# Side-chain substitutions in a minibinder for PQQ biosynthesis protein C

The target was pyrroloquinoline quinone (PQQ) biosynthesis protein C from Pseudomonadota.

Target sequence: MNPTRYHRLLADTTAARDRFLAIPVLTQALSGGITPALYLAFLEQAYHHVRHTCRLLALAAARTEDTPYREALFDYIAEERGHEAWILDDIAALGGDAVGVASGQPGAACSALVGYVHYAIDRISPYAMLGMVHVLEGMSTLLAQRAADALSHAFRHQGGAGFRYLTTHGALDVDHVAFFERLVNTLCDPDALPVITETARVVYQLYGDIFRDLGQRQEVLHAA

Starting minibinder sequence: MFFRLKEGSPQAEALVDEAESLDDDDDEDDQIVLFVLFVLTSAGAPPSYRQRALRAYKRRQRR

Modelled complex:
Amino acid sequence: MNPTRYHRLLADTTAARDRFLAIPVLTQALSGGITPALYLAFLEQAYHHVRHTCRLLALAAARTEDTPYREALFDYIAEERGHEAWILDDIAALGGDAVGVASGQPGAACSALVGYVHYAIDRISPYAMLGMVHVLEGMSTLLAQRAADALSHAFRHQGGAGFRYLTTHGALDVDHVAFFERLVNTLCDPDALPVITETARVVYQLYGDIFRDLGQRQEVLHAA
Amino acid sequence: MFFRLKEGSPQAEALVDEAESLDDDDDEDDQIVLFVLFVLTSAGAPPSYRQRALRAYKRRQRR
């Protein structure tokens, strides 16, 4: 049985994924060590890359001649629009400076992530956008699954239906992962998969650097 | 976020229900509510779910 293009993507990005998941601040967060300061710092960086997502999708849509791919990019835009405003609302609700975040600058890692993906879409291939989609969509699913498992383990409620439901059915029903899998498997361009794979590897590193920097900021603040 | 918990998602409802049901007197549970917030945010959940979890967190901070 020959592996599908999606399964080849997974196999060829496993090493990068494993290095990402081993980042100490992510391990801390998944073991329940999230503080308000860490969460606010995470939201700040999330705002700065999320606010570019629709623009990057639109850039890929403008550059591709692949009509089914362009239609998929429009679907992603429809699903993603407005999320950056939600992050600002959450920052404000936690007592953070949402206005300062919105008018401020991202960290170098966030800028490098957005900048690289922009470069790859514009100068390498519009299919590079799917490398970013793969990493971020896959990580949200995995983090949610790990979170559901950790919560279920930490709280042994008799008839804890909410946690049992999450554990039994998975934390997330992943319609977007199924959509992405079908999209990758139906792309006709033989050069698409190598581009998506290499972009995903680079994005794992650059997205991971956001979390590495959050861990360093946490250490500096506590040492002061 | 590319992944989304949608309005009506059983998973989003379950996460928020657990956050709202936690005993206000247990300090360990504060971190669980922040963890629920982290999951909802990472999964792109609609504002209504995050607002409920935030209210639960703020209520606990006043005790």

Every structure here was modelled, and every binding outcome is a prediction from those models, not a measurement.

## The N-terminal loop and the region around helix 2

With Arg4 to Tyr and Leu34 to Met installed, the binder was predicted to be about equivalent to its parent, the best design so far. In the binder's N-terminal loop, Arg4 had formed salt bridges with the target's Glu79 and Glu80, whereas the tyrosine lay against target Val174. On helix 2, Met34 kept the leucine's contacts with target Ile34 and Pro36 and traded Thr35 for Tyr39. New packing may have offset the lost charge pairing. Neither substitution was kept.

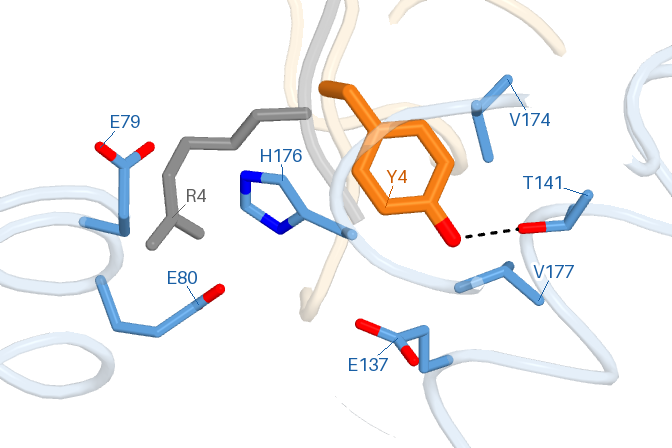
Arg4 to Tyr near target Glu79, Glu80 and Val174, with the old side chain gray, the new one orange and target residues blue. These views use one predicted model apiece and draw its polar contacts as dashes; the text goes by what most predictions agree on, which may be fewer bonds.

The Arg4 to Asn variant behaved in the model as a severely compromised binder. It had no reliable placement on the target, so its contacts could not be read. Asparagine offers neither arginine's charge and reach nor an aromatic ring's packing surface, which may explain the loss.

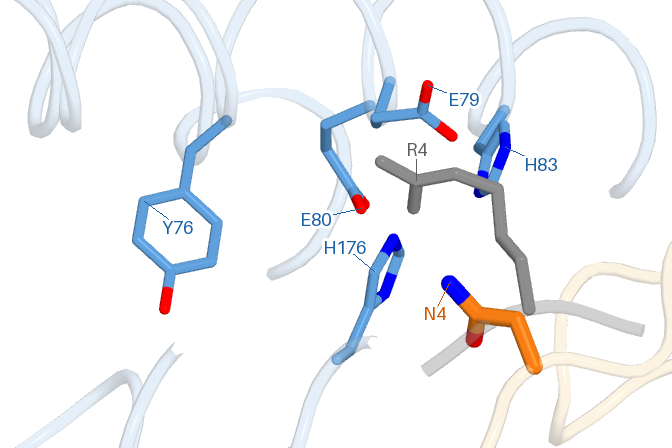
Arg4 to Asn, overlaid on the parent's pose, with target Glu79, Glu80 and His83.

For Ala45 to Trp, the computed result was weaker binding. The alanine, in the loop after helix 2, had only grazed target Trp86, and the variant's binding position was uncertain. The large ring may have been hard to accommodate in this turn.

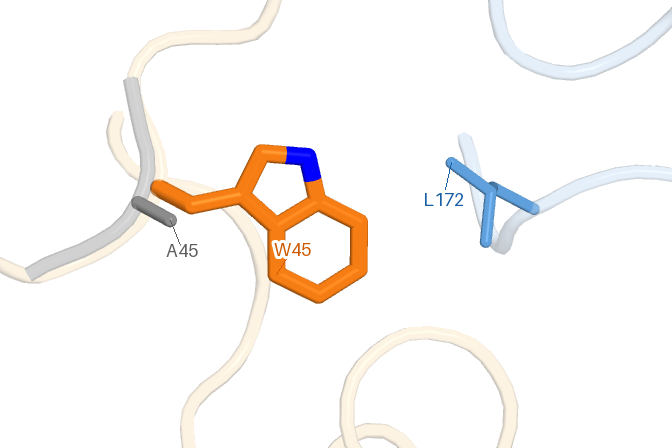
Ala45 to Trp, shown with target Leu172.

Were Arg4 to Glu adopted, the target would be expected to be held far more weakly. No convincing bound arrangement emerged. A negative charge where arginine had paired with target Glu79 and Glu80 would plausibly turn attraction into repulsion, although neutral asparagine had also fared badly.

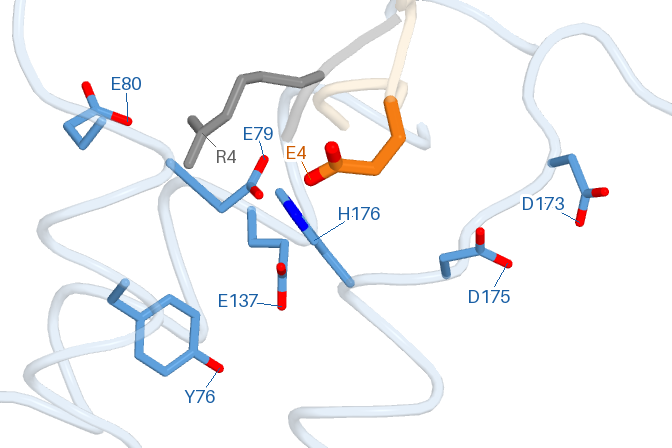
Arg4 to Glu, superimposed on the parent's pose, with target Glu79, Glu80 and His176.

With Met1 to Ser and Ile32 to Trp in place, the design was predicted to be a far inferior binder. Met1 had made a backbone hydrogen bond to target Glu80, and Ile32 had rested against target Leu151 and Phe155. Tryptophan might have crowded that patch, but the variant could not be placed with confidence, and either substitution could have been responsible.

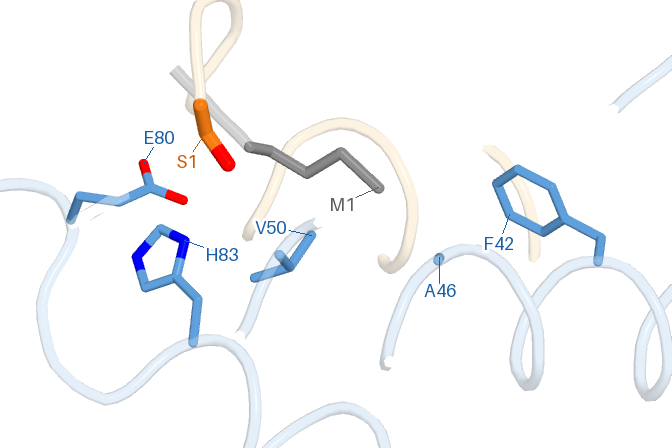
Met1 to Ser, laid over the parent's pose, with target Glu80 and His83.

The Phe3 to Tyr variant was modelled as roughly the parent's equal. The ring stayed against target Val174 and exchanged Asp173 for Thr141, while contacts elsewhere came and went. The loop apparently accepted the added hydroxyl without benefit, and the starting design remained the parent.

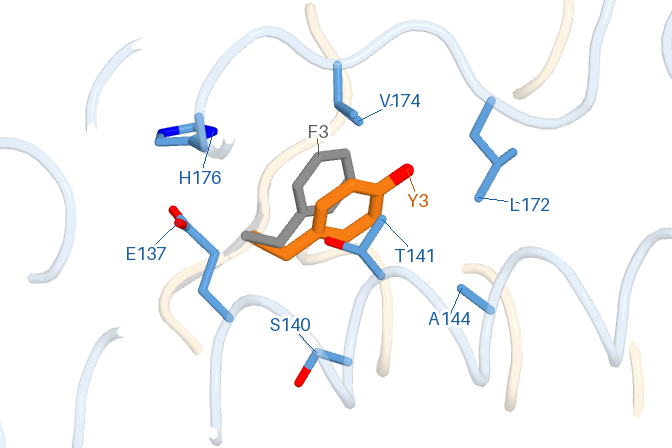
Phe3 to Tyr beside target Thr141 and Val174.

Computing Leu5 to Arg together with Leu34 to Arg gave much weaker binding. Leu5 had touched target Leu172, and binder Leu34 had covered the target's Ile34, Thr35 and Pro36. The new contacts were unclear because the complex was unreliable. Charged groups are costly to bury against largely nonpolar surfaces, so either arginine may have done the damage.

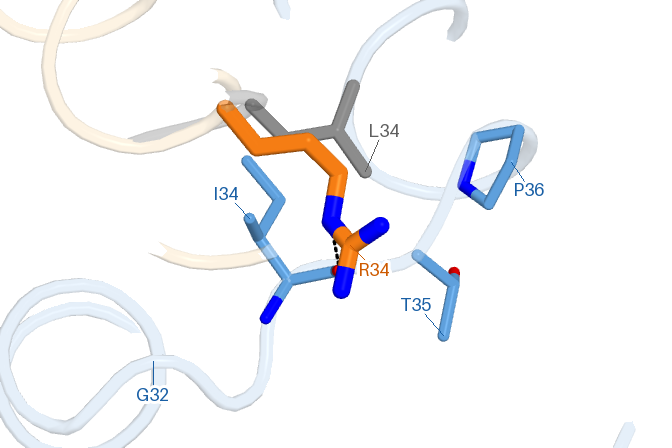
Binder Leu34 to Arg beside target Ile34, Thr35 and Pro36.

## The N-terminal loop and the helices near target Phe155

If Arg4 to Phe and Glu18 to Ala were adopted, the prediction said, the target would be held more tightly. Phe4 gave up the salt bridges to target Glu79 and Glu80 and settled against Ser140 and Leu172. On helix 1, Glu18 had touched target Phe163, while Ala18 met target Leu151 and Phe155. Both substitutions put nonpolar side chains against mostly nonpolar surface, a plausible source of the gain, though their shares could not be separated. This variant became the parent.

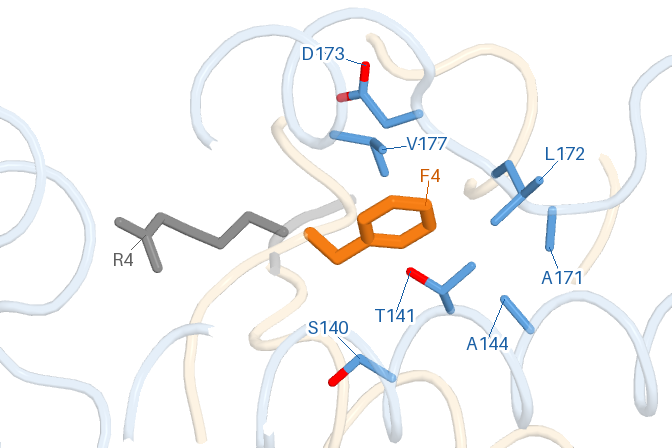
Arg4 to Phe with target Ser140 and Leu172.

Carrying Leu22 to Tyr and Asp29 to Leu, the binder was predicted to be inferior to this new parent. Leu22 had contacted target Leu151 and Phe155, but the tyrosine kept only Phe155. Leu29 also leaned on that ring, giving up the aspartate's hydrogen bond to target Gln158, and the backbone of binder Asp23 lost its bond to the same glutamine. The new packing seemingly did not repay those losses.

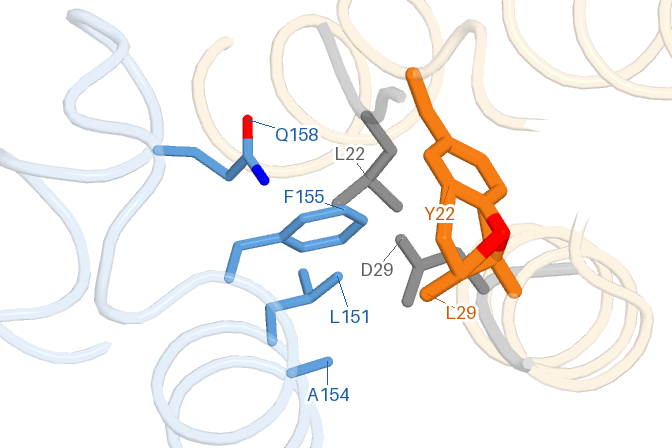
Leu22 to Tyr and Asp29 to Leu near target Leu151, Phe155 and Gln158.

The variant combining Gln11 to Gly and Phe35 to His behaved as a poorer binder in the model. Gln11 had lain against target Ala171 and Leu172, which glycine scarcely reached. Phe35 had sat among target Leu30, Leu143, Arg146 and Ala147; histidine met Gly32, Ala147 and Leu151, and hydrogen-bonded to the Ala147 backbone. A polar ring may suit this greasy site less well, and glycine may have loosened helix 1.

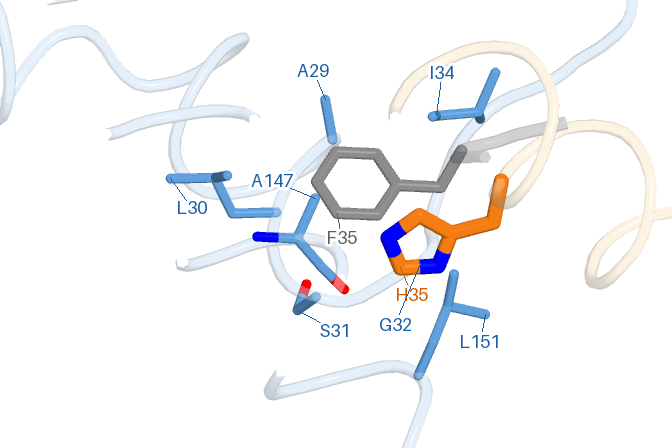
Phe35 to His among target Leu30, Gly32, Ala147 and Leu151.

## Helix 3 and the N-terminal loop

For Leu54 to Ile, the computed outcome was tighter binding. Leucine had contacted target Ala93 and Leu94, and isoleucine kept both while also reaching Asp90. Farther away, binder Phe35 gained target Ile34 and Ala150. Since leucine and isoleucine are equal in size and both hydrophobic, the gain probably came from shape. Ile54 was carried forward.

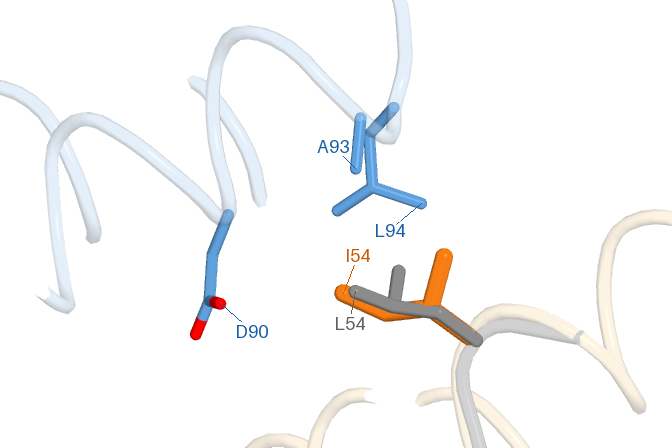
Leu54 to Ile against target Asp90, Ala93 and Leu94.

Should Lys58 to Leu be added, the target would be held more tightly still, according to the prediction. Lysine had donated a hydrogen bond to the backbone of target Ala93, which leucine only brushed. The contacts did not explain the improvement, though an exposed hydrogen bond can be worth little when water competes for it. Leu58 joined the parent.

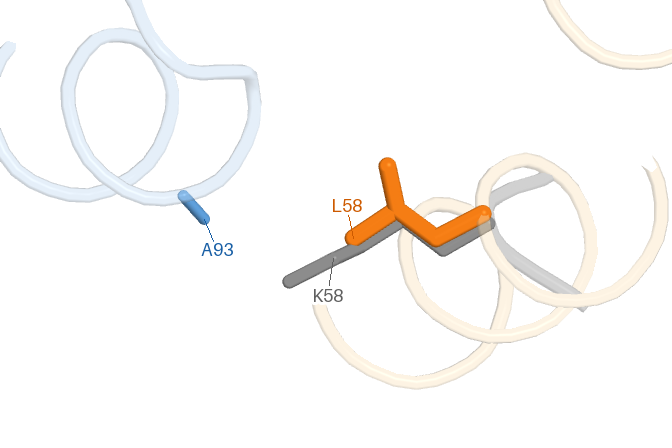
Lys58 to Leu next to target Ala93.

With Leu5 to Tyr and Ile54 to Lys installed, the modelled binder proved far inferior. Leu5 had hardly reached target Ala171, and tyrosine formed a hydrogen bond to its backbone. Lys54 made a salt bridge with target Asp90 and stayed near Ala93, but lost isoleucine's contact with Leu94. Hydrophobic cover there may have mattered more than the new polar bonds, although this step isolated neither substitution.

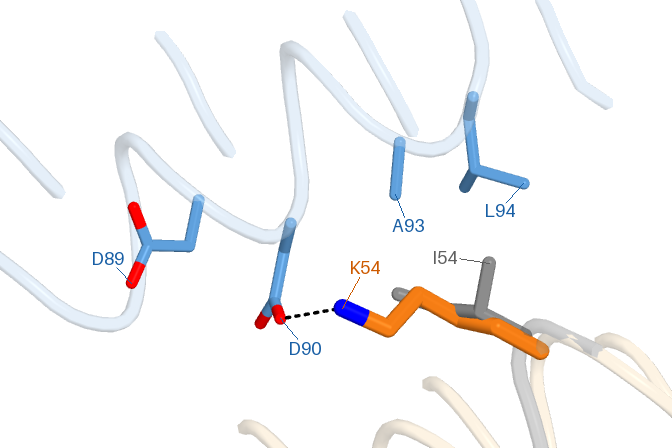
Ile54 to Lys with target Asp90, Ala93 and Leu94.

The Phe3 to Leu variant was predicted to bind about as well as the parent. By now Phe3 lay against target Tyr76, Glu80, Glu137 and His176, with a backbone hydrogen bond to the histidine. Leucine instead met target Ser140 and Leu172. As with tyrosine earlier, the result suggested an adaptable loop with several comparable resting places. Phe3 was retained.

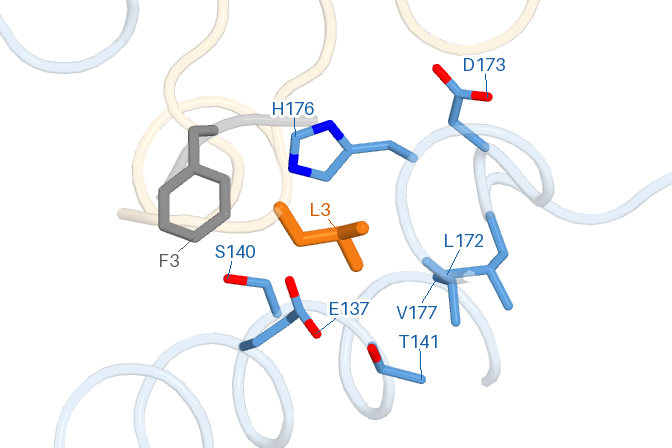
Phe3 to Leu near target Ser140, Leu172 and His176.

## The target-facing sides of the helices

The calculation for Leu15 to Lys gave far weaker binding. On helix 1, leucine had nestled against target Leu166 and Ala171, whereas lysine lay by Ala144, Ala147 and Leu151. The binder's Pro10, Gln11 and Ala14 also lost contacts. A charge with no acidic partner among these nonpolar residues probably disturbed the seating of the helix.

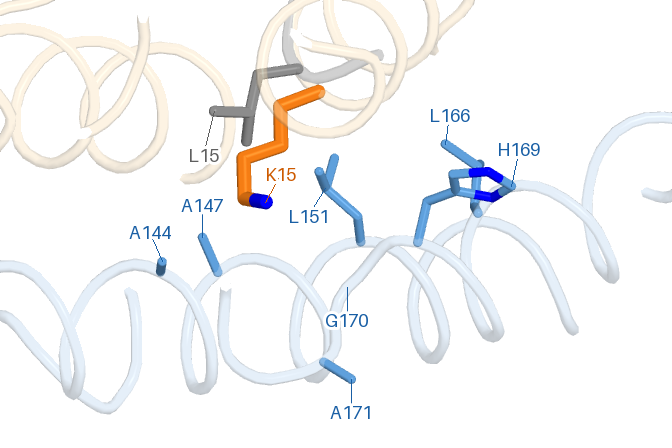
Leu15 to Lys with target Ala144, Ala147, Leu151, Leu166 and Ala171.

Were Leu34 to Pro and Leu37 to Phe adopted, the predicted hold on the target would be much weaker. Phe37 preserved the leucine's packing and backbone hydrogen bond with target Tyr39. Binder Pro34 touched target Ile34 but no longer reached Thr35 or Pro36. Proline lacks the backbone NH that helps hold a helix together, making it the likelier culprit, though the phenylalanine could not be cleared.

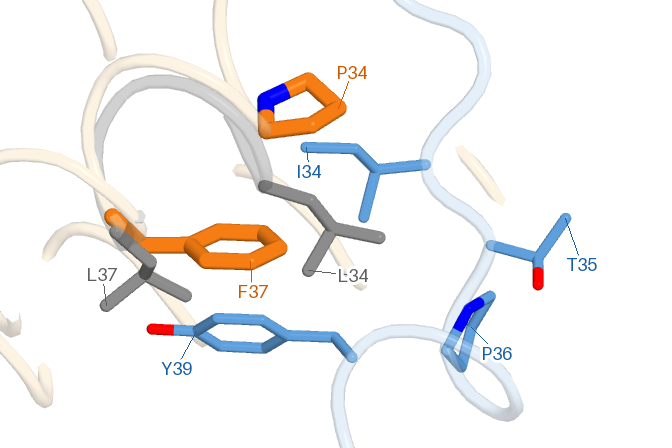
Binder Leu34 to Pro and Leu37 to Phe beside target Ile34, Thr35, Pro36 and Tyr39.

With Arg50 to Trp in place, the binder was predicted to be far inferior. On helix 3, arginine had lain against target Trp86, hydrogen-bonded to its backbone and formed a salt bridge with Asp90. Tryptophan touched target Trp86, Asp89 and Asp90 but made neither polar interaction. Bulk apparently could not replace a positive charge at this acidic patch, and the parent stood.

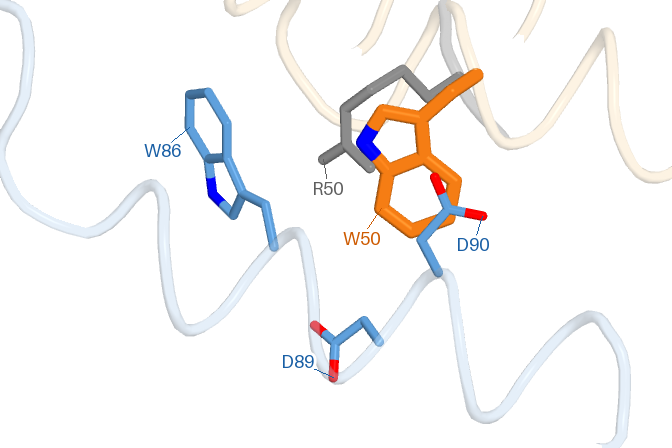
Arg50 to Trp against target Trp86, Asp89 and Asp90.

## The interface as a whole

The best design in the series carried Arg4 to Phe, Glu18 to Ala, Leu54 to Ile and Lys58 to Leu. It was predicted to bind far better than the start, and its interface was modelled with confidence.

Final sequence: MFFFLKEGSPQAEALVDAAESLDDDDDEDDQIVLFVLFVLTSAGAPPSYRQRAIRAYLRRQRR

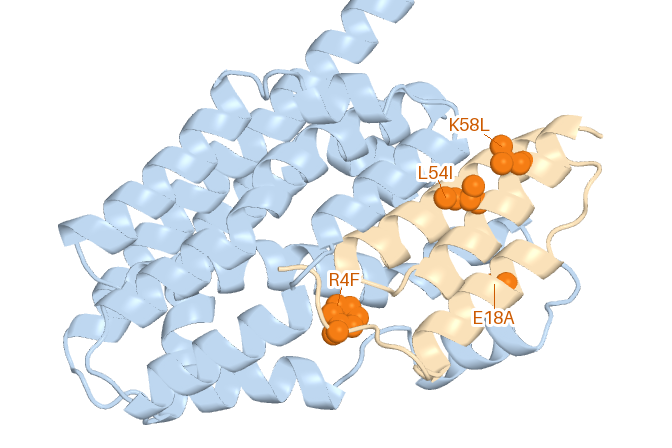
The final complex, with the target pale blue, the binder pale orange and the side chains that differ from the start as orange spheres.

The predictions favored a broad hydrophobic face. On helix 1, that meant Leu15 against target Leu166 and Ala171. On helix 2, it meant a nonpolar residue at position 34 over the target's Ile34 and Pro36, and Phe35 against target Leu143 and Ala147, although both positions were varied only in paired substitutions. Nearby, binder Phe38 packed extensively but was never varied. Helix 3 did best with Ile54 against target Leu94, leucine at position 58, and Arg50 paired with target Asp90.

In the binder's N-terminal loop, position 3 accepted phenylalanine, tyrosine or leucine. Position 4 suited arginine or an aromatic ring, and did best as phenylalanine accompanied by Ala18. The predictions argued against asparagine or glutamate at position 4, lysine at 15, and tryptophan at 45 or 50. Less directly, the paired steps cautioned against charges on the hydrophobic face, and against glycine or proline within the contacting helices.